# Designing a minibinder for mitochondrial alanine–glyoxylate aminotransferase 2

Target sequence: MATIEVIESEGLVTNAADRGRQLRDGLEGLKDKYPLMGDVRGMGLMQAIEMVGPDKTPSPEAVARLFELTKQNGLLIGKGGLMGNVIRITPALNVTRDHVDEALDRLDRSLAQMGRNFE

Starting binder, 88 residues: SKEEENRKKFDLALLGLNILIQKEEEEAAKKEEDLPDDTIIIGVDEDPNDPEYRKRREEMRKEIREFASEILDSKEDFEELMNFYDNF

Modelled complex:
């Protein structure tokens, strides 16, 4: 066991955990506001959102629309999973508290703009 | 404790996975040269059905499997990490 590597990794893990917890708490709050967020899952700074339609089935259409709106609001998100209905959220390891807050605000604004077909 | 030791190993493996994903996204982000300066980047617009993306994902999966098997002693933790990646 590499004692020095463990100590350095614990510091990096702690930093990622703090910002990851902030990110996850924000995403869970958004899930409570927007039914089209069917599931929020992930670990640390690697988070994913499963987008669903009103009947709770996978909605690649919701993903495509959210991508358009987030770009308009100055936020670039990712796609994941092989089904095309998952948003990957993977900020840089050096993301700041303020950037996480702003990203969540821009995501919130984008979700609010989705329209009646995704309510 | 053994539980604490396994958790530290899992957190280390998870950090390695995060680093690999960040490297891949940095390469993909080089293609996004037209973004406004104030854009917050927390992902990249990749097409999951793109054959080149699927090939890179397969290659990354092999790399993750390799380092996860070196770091993790728990079969359950190894499977948890691989399942996380496969669904991420």
């Amino acid at each position: 066991m590499a004692t020095i590597e463990v100590i350095e990794s614990e510091g990096l893990v702690t930093n990622a955990a703090d910002r990851g917890r902030q990110l996850r708490d924000g995403l869970e709050g958004l899930k409570d506001k927007y039914p089209l967020m069917g599931d929020v899952r992930g670990m640390g700074l690697m988070q994913a959102i499963e987008m669903v339609g009103p009947d709770k089935t996978p909605s690649p259409e919701a993903v495509a629309r959210l991508f358009e709106l987030t770009k308009q609001n100055g936020l670039l998100i990712g796609k994941g999973g092989l089904m095309g209905n998952v948003i990957r959220i993977t900020p840089a390891l050096n993301v700041t508290r303020d950037h996480v807050d702003e990203a969540l605000d821009r995501l919130d604004r984008s979700l609010a703009q989705m329209g009646r077909n995704f309510e | 404790s053994k539980e604490e030791e396994n958790r530290k190993k899992f957190d280390l493996a998870l950090l390695g996975l995060n680093i690999l994903i960040q490297k891949e996204e940095e390469e993909a982000a080089k293609k996004e040269e037209d973004l406004p300066d104030d854009t917050i980047i927390i992902g990249v617009d990749e097409d999951p059905n793109d054959p080149e993306y699927r090939k890179r994902r397969e290659e990354m999966r092999k790399e993750i499997r390799e380092f996860a098997s070196e770091i993790l002693d728990s079969k359950e933790d190894f499977e948890e990490l691989m399942n996380f990646y496969d669904n991420f």

The binder's first and third helices cover a hydrophobic patch around target M43 and M46. A long binder loop pairs its backbone with target G74, L76 and T90 and passes the positively charged K79 and R88.

All structures and binding effects here come from prediction, not laboratory measurement. Each round makes replacements in the parent sequence, the best binder so far.

## Round 1: I42V and S69K

Q: Does the I42V, S69K version bind better than the parent sequence?

A: No, they are predicted to be on par, so neither replacement stays. The smaller valine loses target A103 but still nestles against L75, I77, I89 and P91, and backbone hydrogen bonds to target T90 and I77 are added. Binder position 69 makes no lasting contact either way.

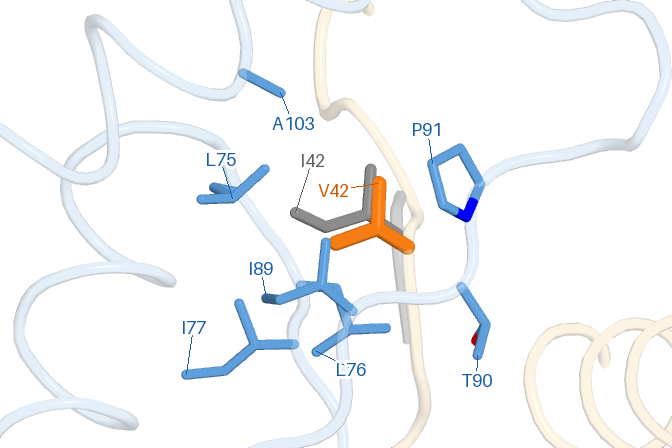
I42V near target L75, I77 and P91, with the old side chain gray, the new one orange and target residues blue. Only one of the repeated predictions is pictured each time, with dashes for its possible hydrogen bonds; only those that persist from model to model count as bonds in the text.

## Round 2: G43S and E46L

Q: Is G43S with E46L an improvement?

A: No, it is a large predicted step backward. Serine keeps glycine's backbone bond to target L76 and adds contacts with I77 and T90, while position 46 stays peripheral. A side chain at 43 may crowd the paired backbones, but this round cannot separate the replacements.

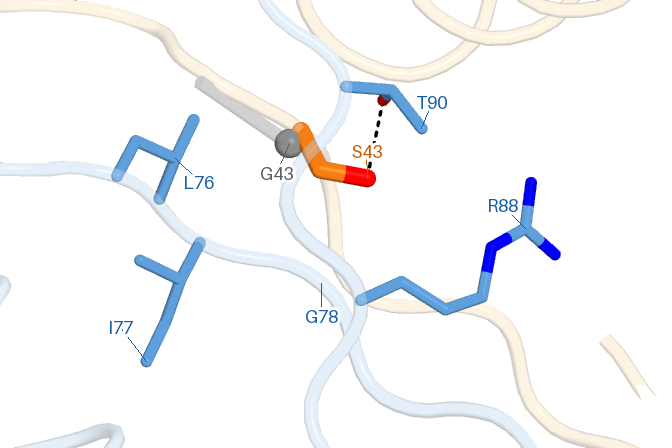
G43S near target L76, I77 and T90.

## Round 3: P48E

Q: Would you keep P48E or drop it?

A: Keep it; predicted binding improves, making this the parent sequence. The loop proline rests against target K79, whereas glutamate forms a salt bridge with R88 and hydrogen-bonds to the G81 backbone. Binder V44 and F88 also gain backbone bonds. Matching the arginine's positive charge probably helps.

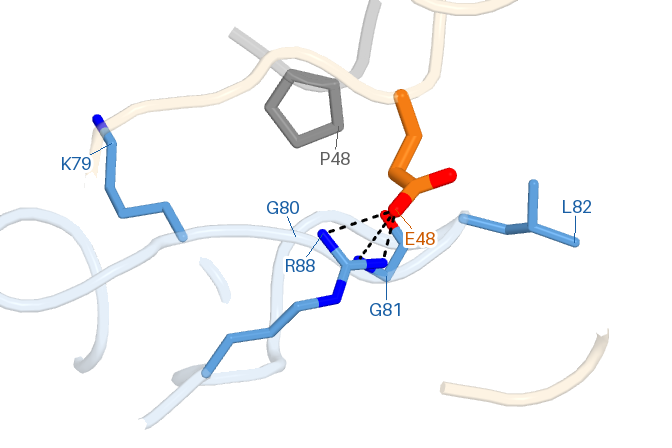
P48E near target K79, G81 and R88.

## Round 4: I42V

Q: Does I42V alone weaken binding?

A: No, it is predicted to be equivalent and is set aside. Valine again gives up target A103 and adds a backbone bond to T90. This hydrophobic pocket appears to accept either branched side chain.

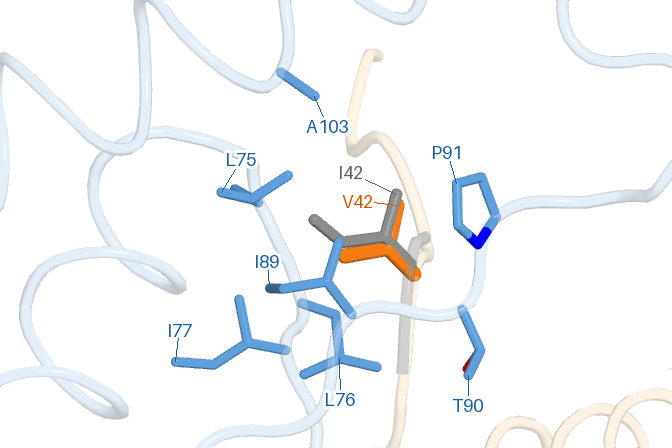
I42V near target I89, T90 and A103.

## Round 5: L15A

Q: Were the binder to carry L15A, how would it fare?

A: Better, by prediction, and it becomes the parent sequence. In the first helix, leucine touches target I7, L12, V13 and L93; alanine keeps only L93. Binder N18 gains a hydrogen bond to the target P91 backbone as Q22 loses one. Removing bulk may let the helix settle more comfortably.

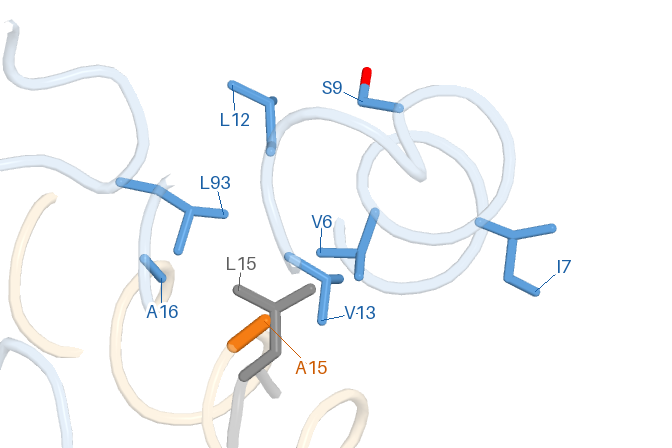
L15A near target I7, V13 and L93.

## Round 6: L12I and E32W

Q: Is the L12I, E32W version a better binder?

A: No, the predictions are level, and neither is kept. Binder position 12 shifts from target I7 to I4 and E8. Tryptophan trades the loop's salt bridge with target K71 for packing against F67 and K71, possibly an even exchange.

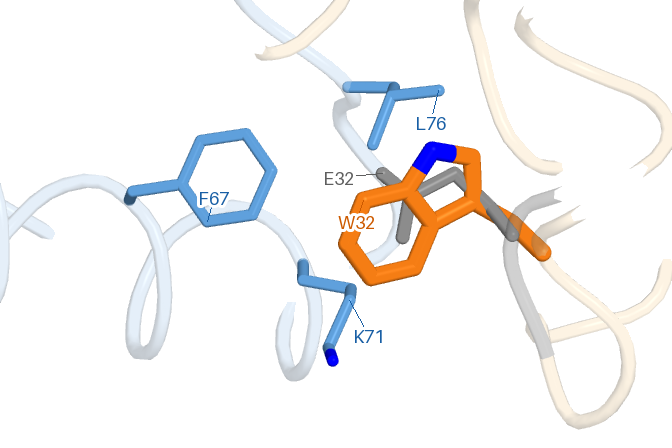
E32W near target F67, K71 and L76.

## Round 7: L14I

Q: Does L14I improve on the parent sequence?

A: No, it is a predicted step backward. Isoleucine retains target M43 and adds M46, while binder I21 loses M46 and N87 loses its bond to target R41. These contacts give no clear explanation, though isoleucine's branching near the backbone may suit this helix less well.

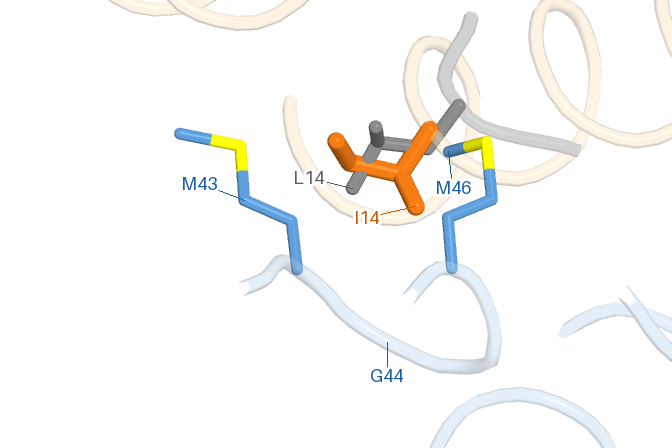
L14I near target M43 and M46.

## Round 8: L12R

Q: Is L12R one to keep or drop?

A: Either would do; predicted binding does not shift, so leucine stays. Arginine retains target I7, reaches V13 and forms a salt bridge with E8. Such a bridge may be worth little if exposed to water.

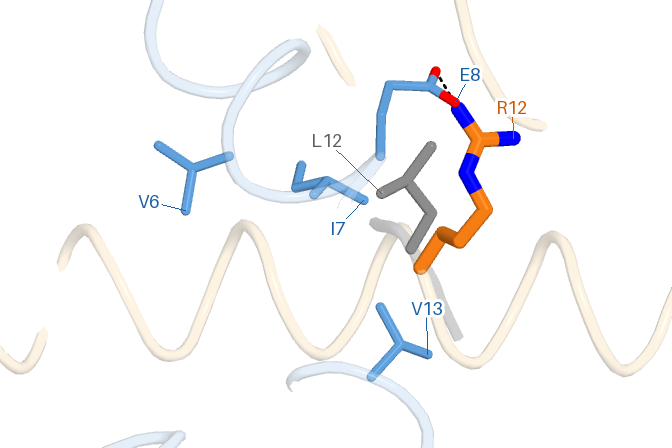
L12R near target I7, E8 and V13.

## Round 9: G43H

Q: Does G43H make a weaker binder?

A: Yes, far weaker in the prediction. The backbone bond to target L76 survives, but histidine presses against I77, G78 and R88. Binder Y53 loses its hydrogen bond to target R88, and E48 loses G80. Together with round 2, this suggests that position 43 has room only for glycine.

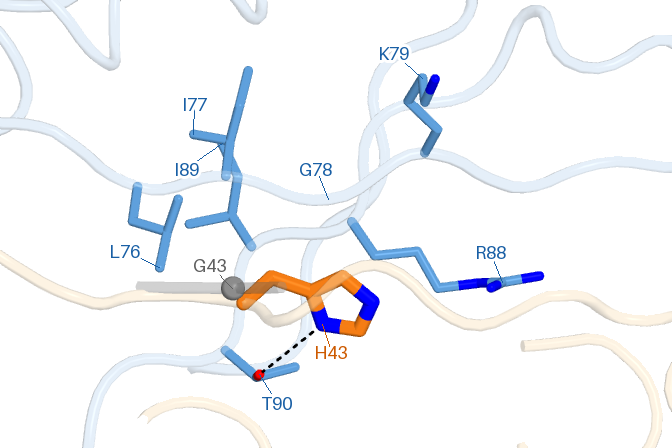
G43H near target I77, G78 and R88.

## Round 10: L12G

Q: How would a binder carrying L12G fare?

A: It is expected to match the parent sequence, which stays. Glycine only grazes target I7 and V13, so leucine's packing on I7 seems dispensable.

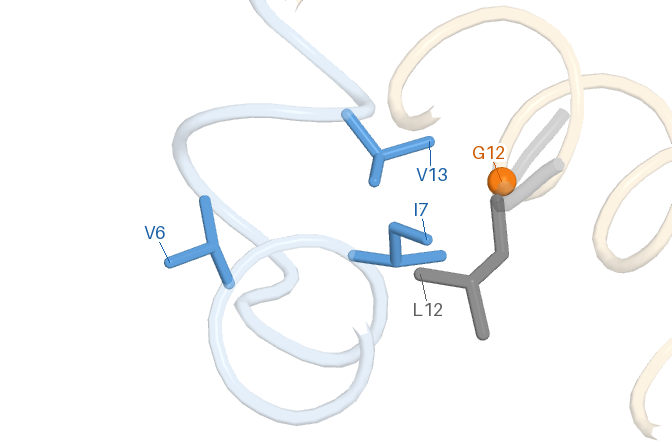
L12G near target I7 and V13.

## Round 11: F88L

Q: Is the F88L version the better binder?

A: No, the two are computed to be on par, and phenylalanine stays. At the binder's C-terminus, leucine keeps target M46 and a backbone bond to R88 but loses the ring's packing on Q47, A48, R88 and T90. That broader coverage apparently adds little.

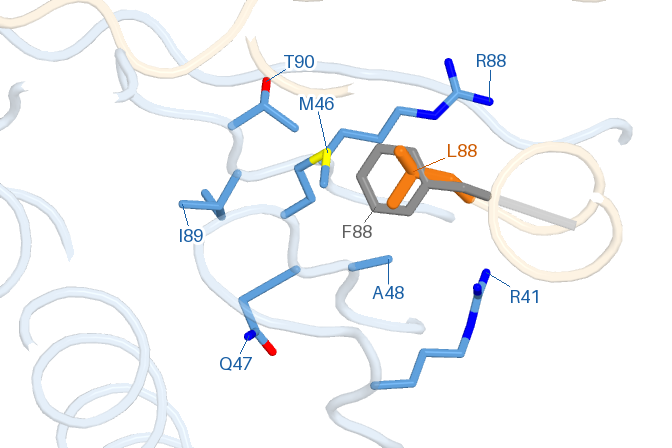
F88L near target M46, A48 and R88.

## Round 12: L12E

Q: Is L12E an improvement?

A: No, it is predicted to be level and is not adopted. Glutamate leaves target I7 and just brushes V13. Position 12 appears to tolerate either charge.

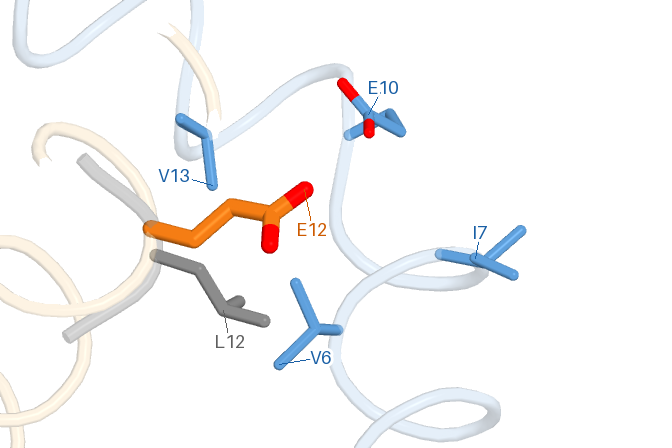
L12E near target I7 and V13.

## Round 13: E80N

Q: Should E80N be kept or dropped?

A: It makes no predicted difference, so glutamate stays. In the third helix, E80 lies against target M43, which the shorter, neutral asparagine no longer holds. The contact seems incidental.

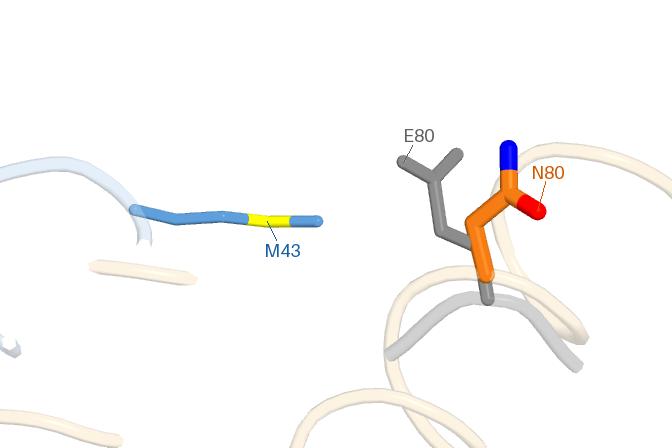
E80N near target M43.

## Round 14: I40L

Q: Does I40L weaken the binder?

A: No, predicted binding is equivalent, and isoleucine remains. Leucine swaps target L75 for H99 while retaining E102, A103 and R106. The loop's backbone bonds to target G74 and L76 persist and may matter more than side-chain shape.

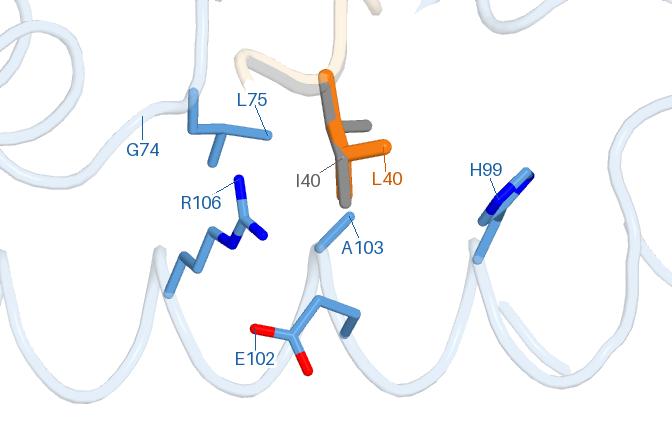
I40L near target L75, H99 and A103.

## Round 15: E32I and I40Q

Q: Were the binder to carry E32I and I40Q, how would it compare?

A: On par, by prediction, so neither is adopted. Isoleucine 32 keeps target L76 but cannot form a salt bridge with K71. Glutamine 40 loses target L75 and R106, hydrogen-bonds to the H99 and A103 backbones, and preserves the loop's pairing. Gains and losses may cancel.

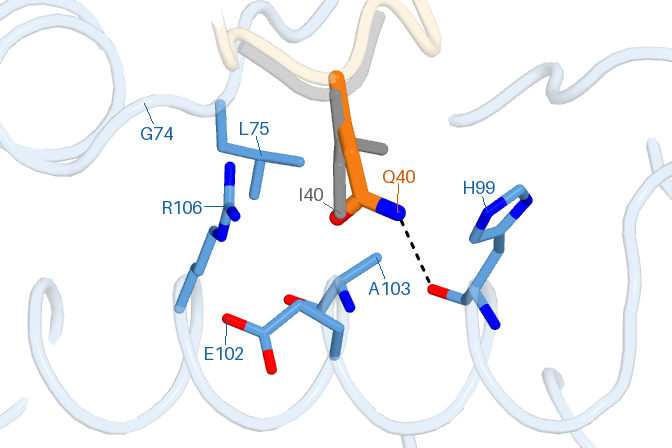
I40Q near target H99, E102 and A103.

## Round 16: P36H

Q: Does P36H give a better binder?

A: No, the predictions are comparable, and proline stays. It skims target K71, Q72 and G74, whereas histidine leans on Q72 and binder L35 gains target L76. These loop contacts seem too peripheral to matter.

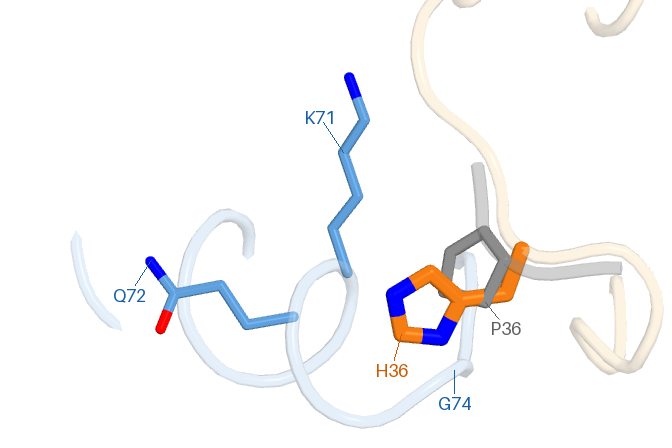
P36H near target K71, Q72 and G74.

## Round 17: E80D

Q: Is E80D an improvement on the parent sequence?

A: No, it is predicted to be equal and is set aside. Aspartate keeps the charge but, like asparagine, loses target M43, again suggesting that contact is expendable.

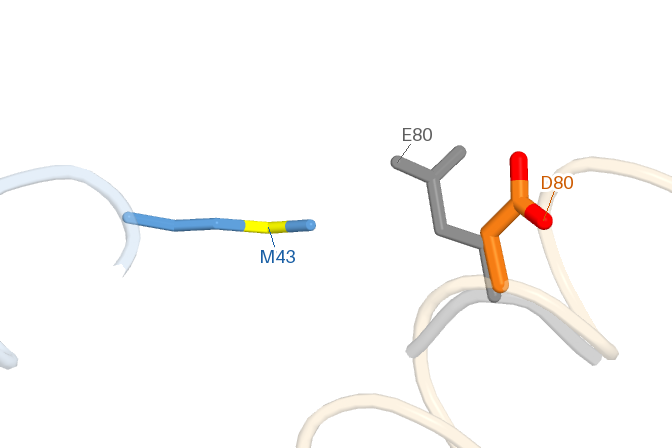
E80D near target M43.

## Round 18: K23I

Q: Would you keep K23I?

A: It hardly matters; predicted binding is unchanged, so lysine remains. From the first helix, lysine only brushes target A2, and isoleucine finds no regular partner for its hydrophobic surface.

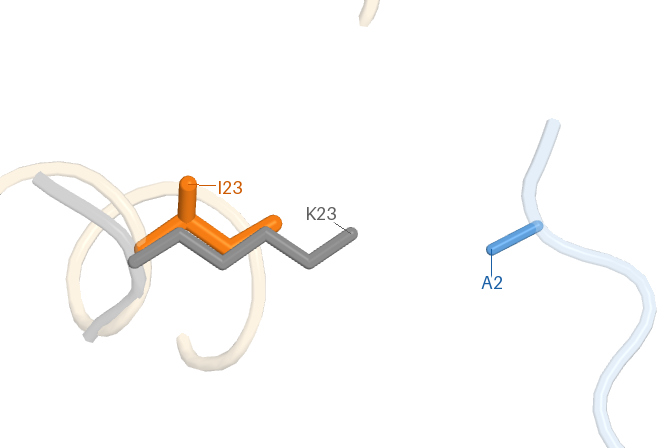
K23I near target A2.

## Round 19: I19A and Q22N

Q: Do I19A and Q22N make the binder weaker?

A: No, it is predicted to be stronger, and both are kept. Alanine 19 largely withdraws from target L93. Asparagine 22 keeps glutamine's contact with target A92 and adds hydrogen bonds to the T90, P91 and L93 backbones, although binder E25 and I42 each lose a bond to T90. The shorter amide may fit this target loop better, but neither replacement is tested alone.

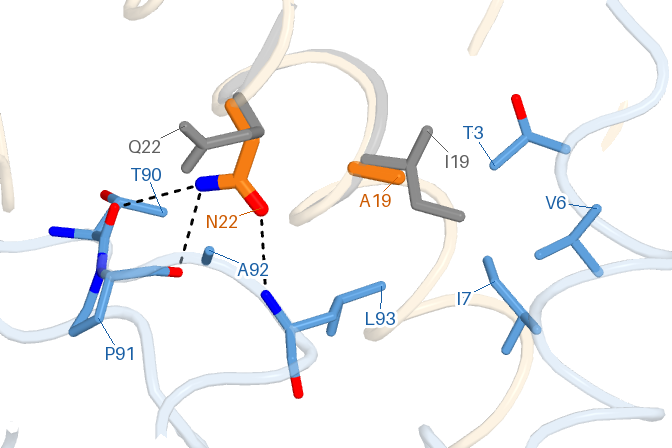
I19A and Q22N near target T90, P91, A92 and L93.

## The resulting design

The best design carries L15A, I19A, Q22N and P48E. It is predicted to bind far better than the starting binder, with a confidently modelled interface.

Final sequence: SKEEENRKKFDLALAGLNALINKEEEEAAKKEEDLPDDTIIIGVDEDENDPEYRKRREEMRKEIREFASEILDSKEDFEELMNFYDNF

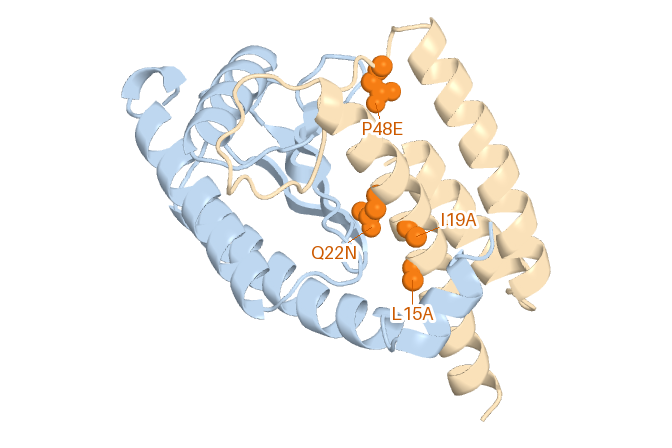
The final complex, with the target pale blue, the binder pale orange and the changed side chains as orange spheres.

## What this target wants

The predictions favor a binder loop whose residues 40–44 pair with the target backbone at G74, L76, K79 and T90. Glycine suits position 43, isoleucine or valine suits 42, and glutamate at 48 complements target R88.

In the first helix, they favor leucine at 14 against target M43 and M46, a patch also covered by the untested binder residues F10, L17 and F84. Alanine suits 15, and alanine at 19 combined with asparagine at 22 suits the target's T90–L93 loop.

Binder positions 12, 23, 36, 40, 80 and 88 tolerate the replacements tried. The predictions argue against a side chain at 43, isoleucine at 14 and leucine's bulk at 15, even though each adds contacts.